# Side-chain substitutions in a minibinder against 8-oxo-dGTP diphosphatase

A loop phenylalanine, flanked by a lysine and a second phenylalanine, marks the site on this 8-oxo-dGTP diphosphatase from a candidate phyla bacterium. The binder is a helical protein of 74 residues. All structures and effects on binding described here are computed, and none has been tested by experiment.

Target sequence: MDGFFVGGFLYNPKTKSVLLQKRDMKAEFNPGLWSFFGGSSENNETPEQCLVRELKEELSIEIDPGKIEPLRSYFNEKFQRQSYIFVIESELKKSEMVLNEGEDFDWIPLTKVLELNLTENTRKSLEVLIERIGQK

Starting binder sequence: NKNEEEFIKAMFEALIEYLGNAKKELKTLLEEAKRLGFSREEALKLVYEEADENWEEMSKEEKKLVKEVIKMLR

The two are predicted to dock like this:
């Protein structure tokens, strides 16, 4: 089976905020885009196992696989791989996490999140999340 | 230049597709871009934009290839 990608949003329902990272490849040319956390599959992981591993690697946190909820999946035509995007409810504070890669990360209120410079797939996935939450 | 942007995006996609021989093909594509008069600075900017847009959905091998592209353009 070909590899796949996973991405995830930690979502705090009390503050109605999502955790995003900002990647800065070269600040003098581009300010960088905000995106979900995630990465490519390794070995014979399930998508949920991959997400747990990626969040541990990127943020030094342990999430409960039972709290992982599917949000969106799509085939990425550029890389010819399936992507699985999840949402995980969390009340972790920024001070309880350590960003191990990337420029910055922060909790962003859903009311402001679409104002950020987002990767296309992060934006599309946030639109799904906002609609889902608005239905509840 | 829109034509230059389209060419660089196509180069990026082609290099992702040819991981096994990507370094050799990259040199060929960069030499052709130079023949067409593309600015090194403009090419580097576009590669950074594509990398920034796609980084979270790239494998380790693909990230390594992009880093080589950036190194060759600097």
């Amino acid at each position: 089976m070909d590899g796949f990608f996973v991405g995830g949003f930690l979502y705090n329902p009390k503050t109605k905020s999502v955790l995003l990272q900002k990647r800065d490849m070269k600040a003098e040319f581009n300010p960088g885009l905000w995106s979900f956390f995630g990465g490519s599959s390794e070995n014979n992981e399930t998508p949920e196992q991959c997400l747990v591993r990626e969040l541990k690697e990127e943020l030094s946190i342990e999430i409960d696989p039972g709290k992982i909820e599917p949000l969106r999946s799509y085939f990425n035509e550029k890389f010819q791989r399936q992507s699985y995007i999840f949402v995980i409810e969390s009340e972790l504070k920024k001070s309880e996490m350590v960003l191990n890669e990337g420029e910055d990360f922060d909790w962003i209120p859903l009311t402001k999140v679409l104002e950020l410079n987002l990767t296309e797939n992060t934006r599309k996935s946030l639109e799904v999340l906002i609609e889902r939450i608005g239905q509840k | 230049n829109k034509n230059e942007e389209e060419f660089i995006k196509a180069m990026f996609e082609a290099l992702i597709e040819y991981l096994g021989n990507a370094k050799k093909e990259l040199k060929t594509l960069l030499e052709e871009a130079k023949r067409l008069g593309f600015s090194r600075e403009e090419a580097l900017k576009l590669v950074y934009e594509e990398a920034d847009e796609n980084w979270e959905e790239m494998s380790k091998e693909e990230k390594k290839l992009v880093k080589e592209v950036i190194k060759m353009l600097r």

That phenylalanine is target Phe79, which initially meets binder helices 1, 3 and 4. Helix 3 also lies against target Phe29, in another loop, and reaches the strand residues Phe5 and Tyr74. Each variant is compared with the baseline, the best design up to that point. All substitutions are in the binder.

## Helix 2 and the approach to the Phe29 loop

The variant combining A22P in helix 2 with V47T in helix 3 is predicted to strengthen binding and becomes the baseline. Neither position holds a steady target contact before or after. Binder Phe12 gains packing on target Phe79, suggesting an indirect benefit that cannot be assigned to either substitution.

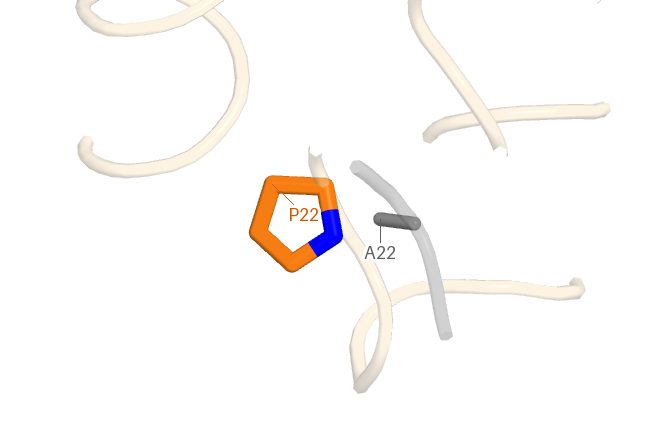
Close-up of A22P, with the old side chain in gray and the new in orange; target residues, blue in these views, are too distant to appear. Here and below, any dashes link polar atoms that lie close in one sampled model; the text counts only contacts that most of the models share.

With E49D in helix 3, predicted affinity increases greatly, and the substitution is kept. Glu49 only grazes target Asn30, and the shorter aspartate has no lasting contact. The pose shifts, however: binder Asp52 leaves target Arg23 to form backbone hydrogen bonds with Asn30, while binder Glu56 gains a hydrogen bond to target Thr119. The benefit probably comes from this reseating of the helix.

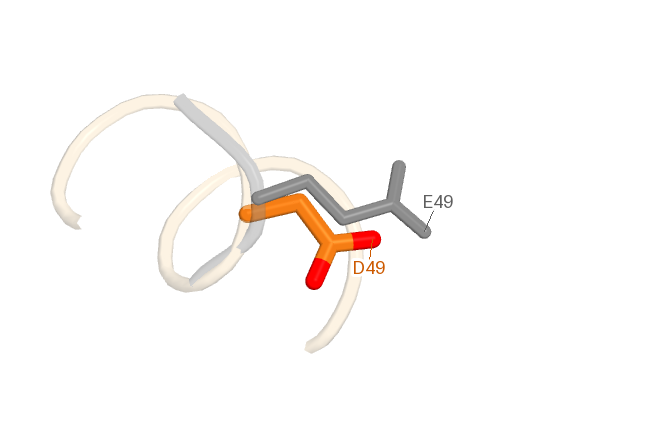
Close-up of E49D, with no target residue near enough to be drawn.

D52E in helix 3, together with L65Q in helix 4, is predicted to improve binding, and both are carried forward. The longer Glu52 gives up the hydrogen bond to the backbone of target Asn30, but keeps the one from its own backbone and adds packing on target Phe29. Position 65 stays clear of the target. The new packing may help, although the two effects are not separated.

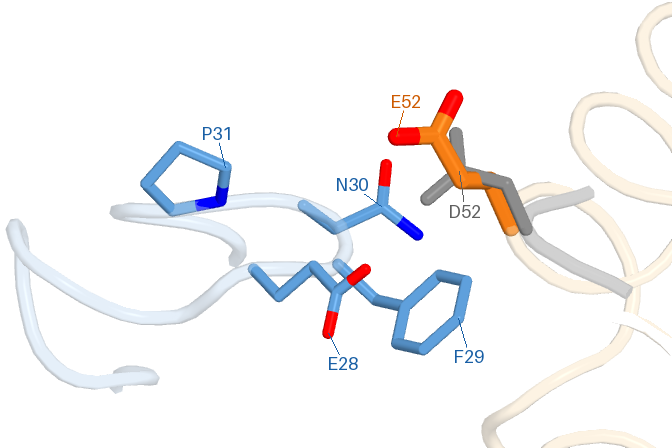
D52E beside target Glu28, Phe29, Asn30 and Pro31.

## Helices 1 and 3 at the aromatic loops

The L15F variant, altered in helix 1, is expected to be a weaker binder and is set aside. Leu15 lightly brushes target Phe79, whereas the larger phenylalanine rests on target Met1. Neighboring binder Ile16 loses its packing on Phe79, which plausibly costs more than the new contact provides.

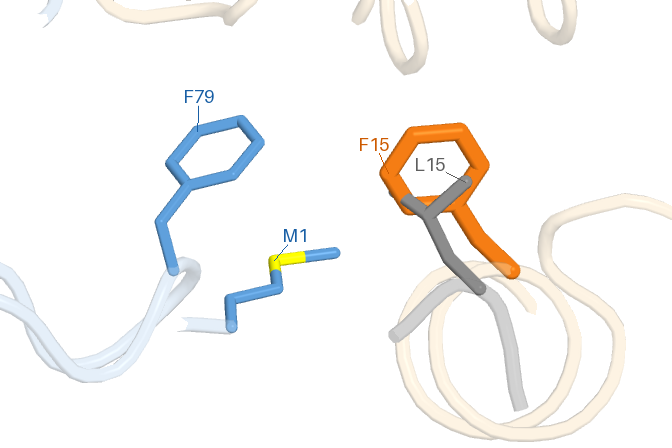
L15F with target Met1 and Phe79.

A51K in helix 3 is predicted to impair binding severely, so alanine stays. Its methyl group packs against target Phe29, and with lysine the complex has no reliably modeled arrangement. A long, charged side chain probably cannot be accommodated so close to the ring.

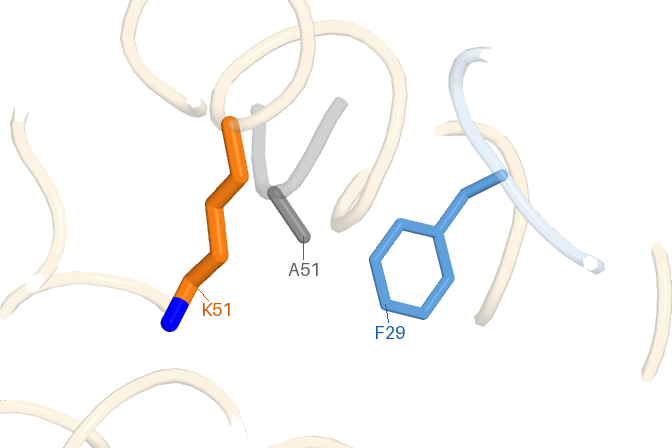
A51K next to target Phe29.

When E53P and N54A are introduced together in helix 3, predicted affinity falls sharply, and neither is retained. Proline removes the like-charge pairing of Glu53 with target Glu120 and makes only glancing contact with target Lys78. Ala54 packs on target Phe79, as Asn54 does, while binder Lys67 loses target Phe29. Proline lacks a backbone amide hydrogen and may distort the helix, but the alanine could also contribute.

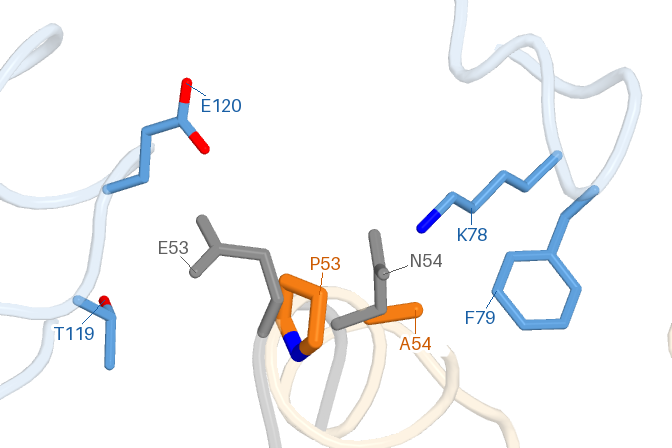
E53P and N54A with target Lys78, Phe79, Thr119 and Glu120.

Combining N54S and E57S in helix 3 with S59F in the following loop is predicted to weaken binding greatly, leaving the baseline unchanged. No dependable pose emerges. In the baseline, Asn54 packs on target Phe79, and Glu57 lies against target Phe5 and Tyr74 while hydrogen bonding to Tyr74, Asn76, Ser83 and Asn121. Serine is probably too short to span that network, although added bulk at position 59 may also be responsible.

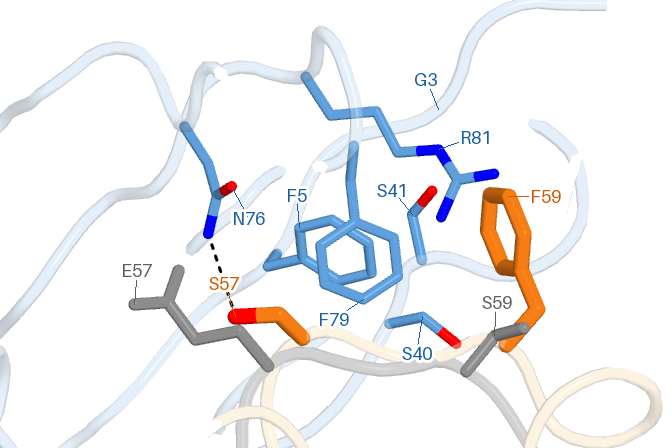
E57S and S59F amid target residues including Phe5, Ser40, Asn76, Phe79 and Arg81.

The variant pairing F12V in helix 1 with R74E at the C terminus is expected to be a much weaker binder and is dropped. Phe12 covers target Lys78 and Phe79, but valine reaches only Lys78. The charge reversal removes the salt bridge from binder Arg74 to target Glu28. The pose shifts and binder Ile16 also leaves Phe79, so both aromatic loops lose support and either substitution could account for the result.

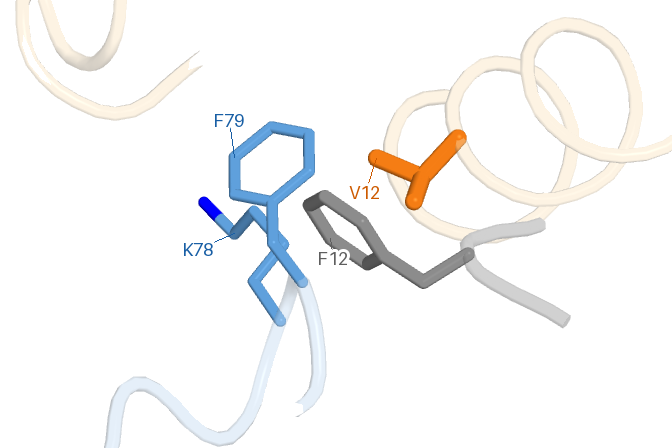
F12V with target Lys78 and Phe79.

## The loop after helix 3 and the contacts around Phe29

S59W alone produces a large decrease in predicted affinity, and serine is retained. Ser59 scarcely contacts target Ser40 and Arg81, whereas tryptophan packs on both and hydrogen bonds to Ser40. Yet the pose moves, separating binder Ile16 from target Phe79 and binder Glu52 from target Phe29 and Asn30. The indole appears to gain local contacts by displacing more valuable ones.

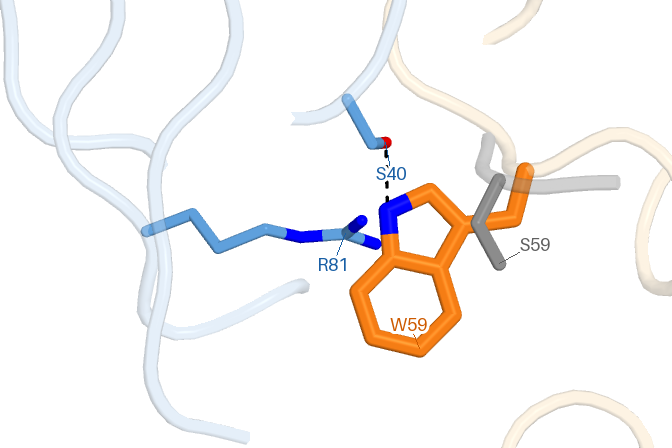
S59W beside target Ser40 and Arg81.

E25M and E31R in helix 2, combined with E52D in helix 3, are predicted to strengthen binding, and this variant becomes the baseline. The restored Asp52 keeps the packing on target Phe29 and the bond from its own backbone to target Asn30, while adding hydrogen bonds to the backbone and side chain of Asn30. The helix 2 positions make no steady target contact, though they reduce the binder's negative charge. Because both exchanges at position 52 accompany other substitutions, a preference for aspartate remains unproven.

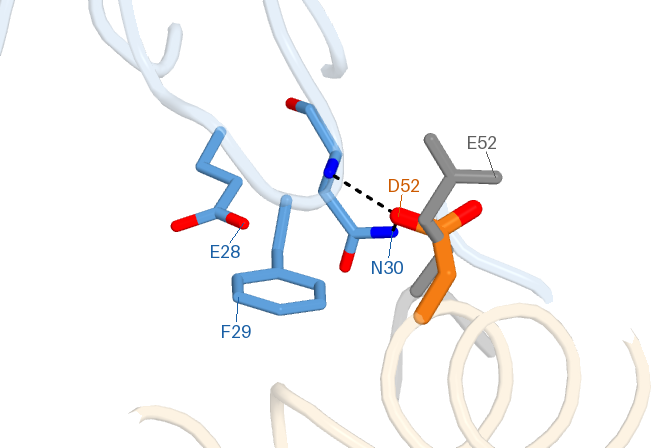
E52D with target Glu28, Phe29 and Asn30.

For Y48F in helix 3, predicted affinity decreases, so tyrosine remains. Phenylalanine still packs on target Phe29 and also touches target Glu28, but the hydrogen bond to the Glu28 backbone disappears. Since the side chains differ only by a hydroxyl group, that bond is the likely advantage of tyrosine.

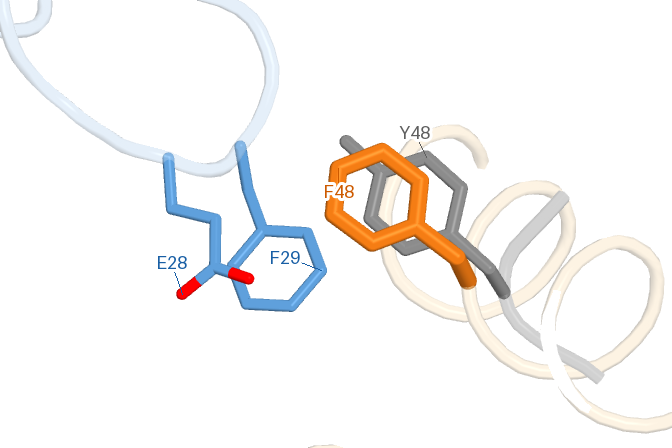
Y48F against target Glu28 and Phe29.

The combination of S59P in the loop, K67H in helix 4 and R74Q at the C terminus is predicted to impair binding greatly and is not adopted. Pro59 gains packing on target Phe5, Phe79 and Arg81. However, His67 lacks the contact of Lys67 with target Phe29, and neutral Gln74 cannot form the salt bridge to target Glu28. In the shifted pose, binder Ile16 and Ala51 also lose Phe79 and Phe29, respectively. No one substitution can be singled out.

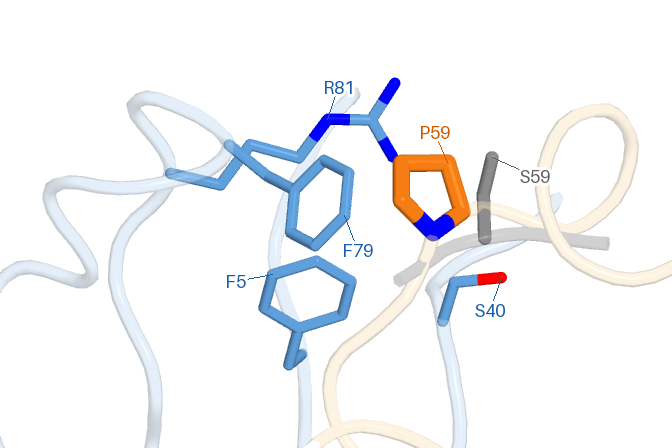
S59P with target Phe5, Ser40, Phe79 and Arg81.

## Helix 3 and the surrounding polar surface

E56T in helix 3 with E62Q in helix 4 is predicted to weaken binding, and the baseline stands. Glu56 packs on target Phe36 and Thr119 and hydrogen bonds to Thr119 and Thr122. The shorter threonine keeps Phe36 but otherwise turns to target Phe5 and Ser35. Gln62 preserves packing on target Phe79 while forfeiting the salt bridge to target Arg81. Either missing carboxylate may explain the accompanying shift away from the backbone bonds between binder Asp52 and target Asn30.

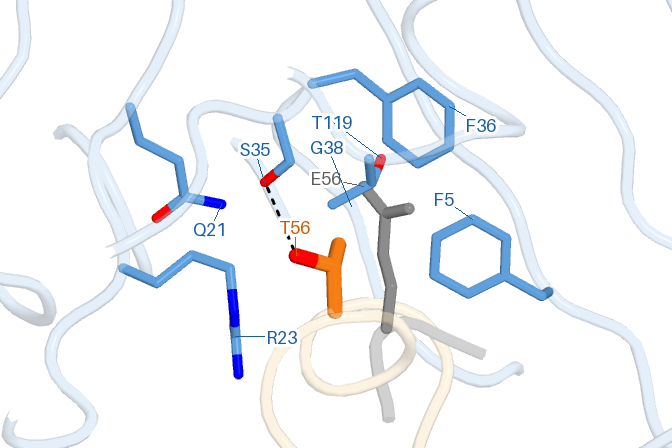
E56T among target residues including Phe5, Ser35, Phe36 and Thr119.

The A51P variant is expected to be a far weaker binder and is discarded. Proline still packs on target Phe29, but binder Tyr48 loses that ring, binder Asp52 loses a hydrogen bond to target Asn30, and binder Glu56 loses its bond to target Thr122. These scattered losses suggest a disturbed helix 3. Together with A51K, the result implies a need for a small residue that supports helical structure.

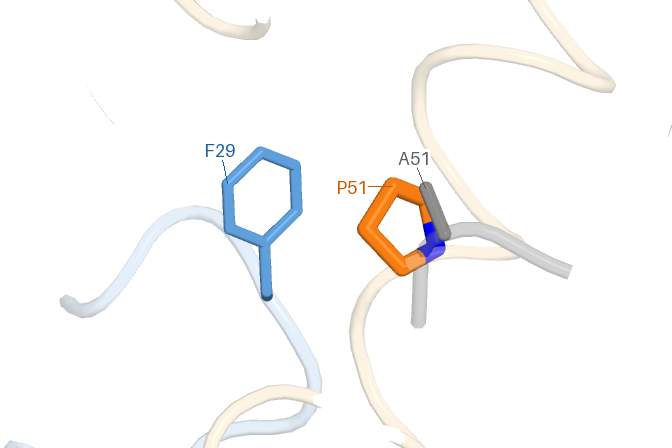
A51P next to target Phe29.

Predicted affinity decreases with E57L in helix 3, so glutamate is kept. Leucine packs on target Phe5 and Phe79 and preserves the backbone hydrogen bond to target Arg81. It cannot hydrogen bond to target Tyr74, Asn76, Ser83 or Asn121. Despite its aromatic lining, this pocket seems to suit a polar tip better than a purely hydrophobic side chain.

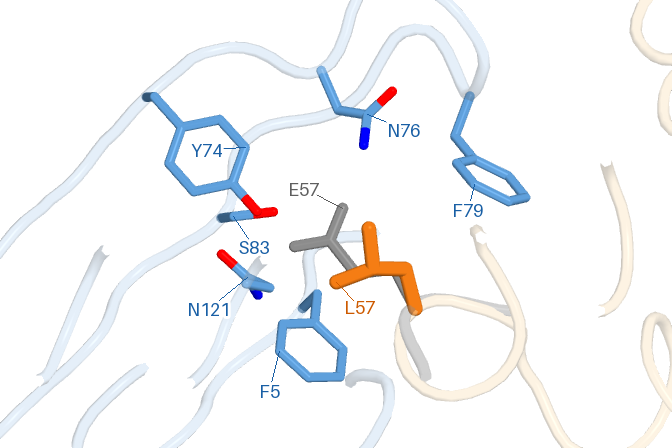
E57L with target Phe5, Tyr74, Asn76, Phe79, Ser83 and Asn121.

Y48R in helix 3 plus S59L in the loop is predicted to impair binding severely, and neither is carried forward. Arg48 packs on target Phe29 but, like phenylalanine, misses the hydrogen bond to the backbone of target Glu28. Leu59 packs on target Arg81, while binder Glu56 loses its bond to target Thr122. Both substitutions echo earlier unfavorable changes at these positions, and their shares are unresolved.

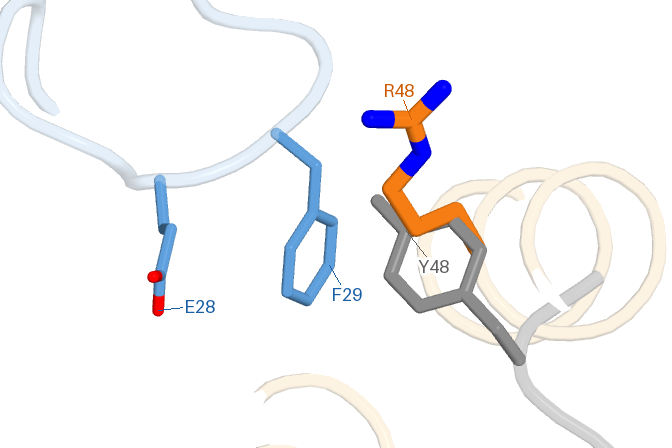
Y48R beside target Glu28 and Phe29.

With F12R in helix 1 and E56K in helix 3, predicted affinity drops steeply, and the baseline is retained. Arg12 loses target Phe79 and places a positive charge near target Lys78. Lys56 trades target Thr119 and Thr122 for a hydrogen bond to target Gln21 and a salt bridge to target Glu58. The pose shifts, and binder Ile16, Tyr48 and Ala51 lose their respective contacts with Phe79, Glu28 and Phe29. The new salt bridge apparently cannot offset these combined losses.

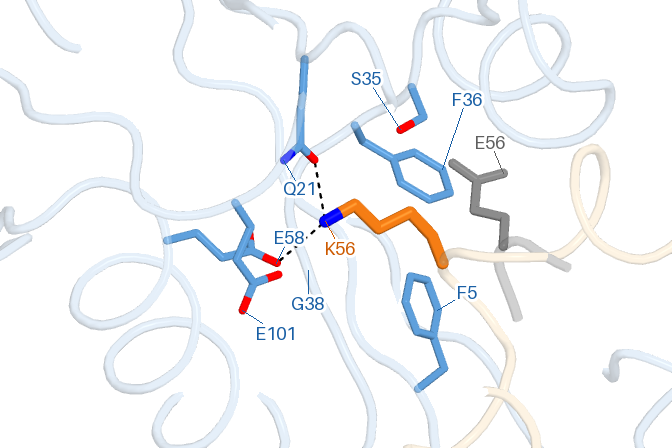
E56K among target residues including Phe5, Gln21, Phe36 and Glu58.

## The interface as a whole

The best design carries A22P, E25M, E31R, V47T, E49D and L65Q, with position 52 back at aspartate. It has a confidently modeled interface and is expected to be a much stronger binder than the starting design. None of these substituted residues steadily contacts the target, so their effects are presumably indirect.

Final binder sequence: NKNEEEFIKAMFEALIEYLGNPKKMLKTLLREAKRLGFSREEALKLTYDEADENWEEMSKEEKKQVKEVIKMLR

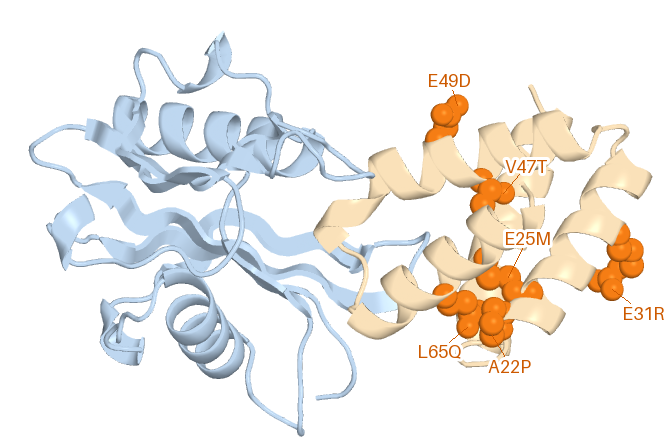
The whole final complex, with the target in pale blue, the binder in pale orange and side chains that differ from the start as orange spheres.

The predictions favor a binder that holds both aromatic loops of the target at once. Target Phe79 is covered by hydrophobic binder residues Phe12, Ile16 and Met58, assisted by Asn54 and Glu62. Target Phe29 is enclosed by binder Tyr48, Ala51, Asp52, Trp55, Lys67 and Ile70. Here the models favor a small side chain at position 51, a tyrosine hydroxyl at 48 for the backbone of target Glu28, and an acidic residue at 52 beside target Asn30.

Binder Glu57 suits the polar pocket of target Tyr74, Asn76, Ser83 and Asn121, and Glu56 reaches target Thr119 and Thr122. Salt bridges join binder Glu50, Glu62 and Arg74 to target Lys78, Arg81 and Glu28, although none is tested alone. The predictions favor the shorter aspartate at binder position 49 and serine at 59. They argue against proline in the contacting stretch of helix 3, added bulk at positions 15, 51 and 59, and new local contacts that come at the expense of packing on either target phenylalanine.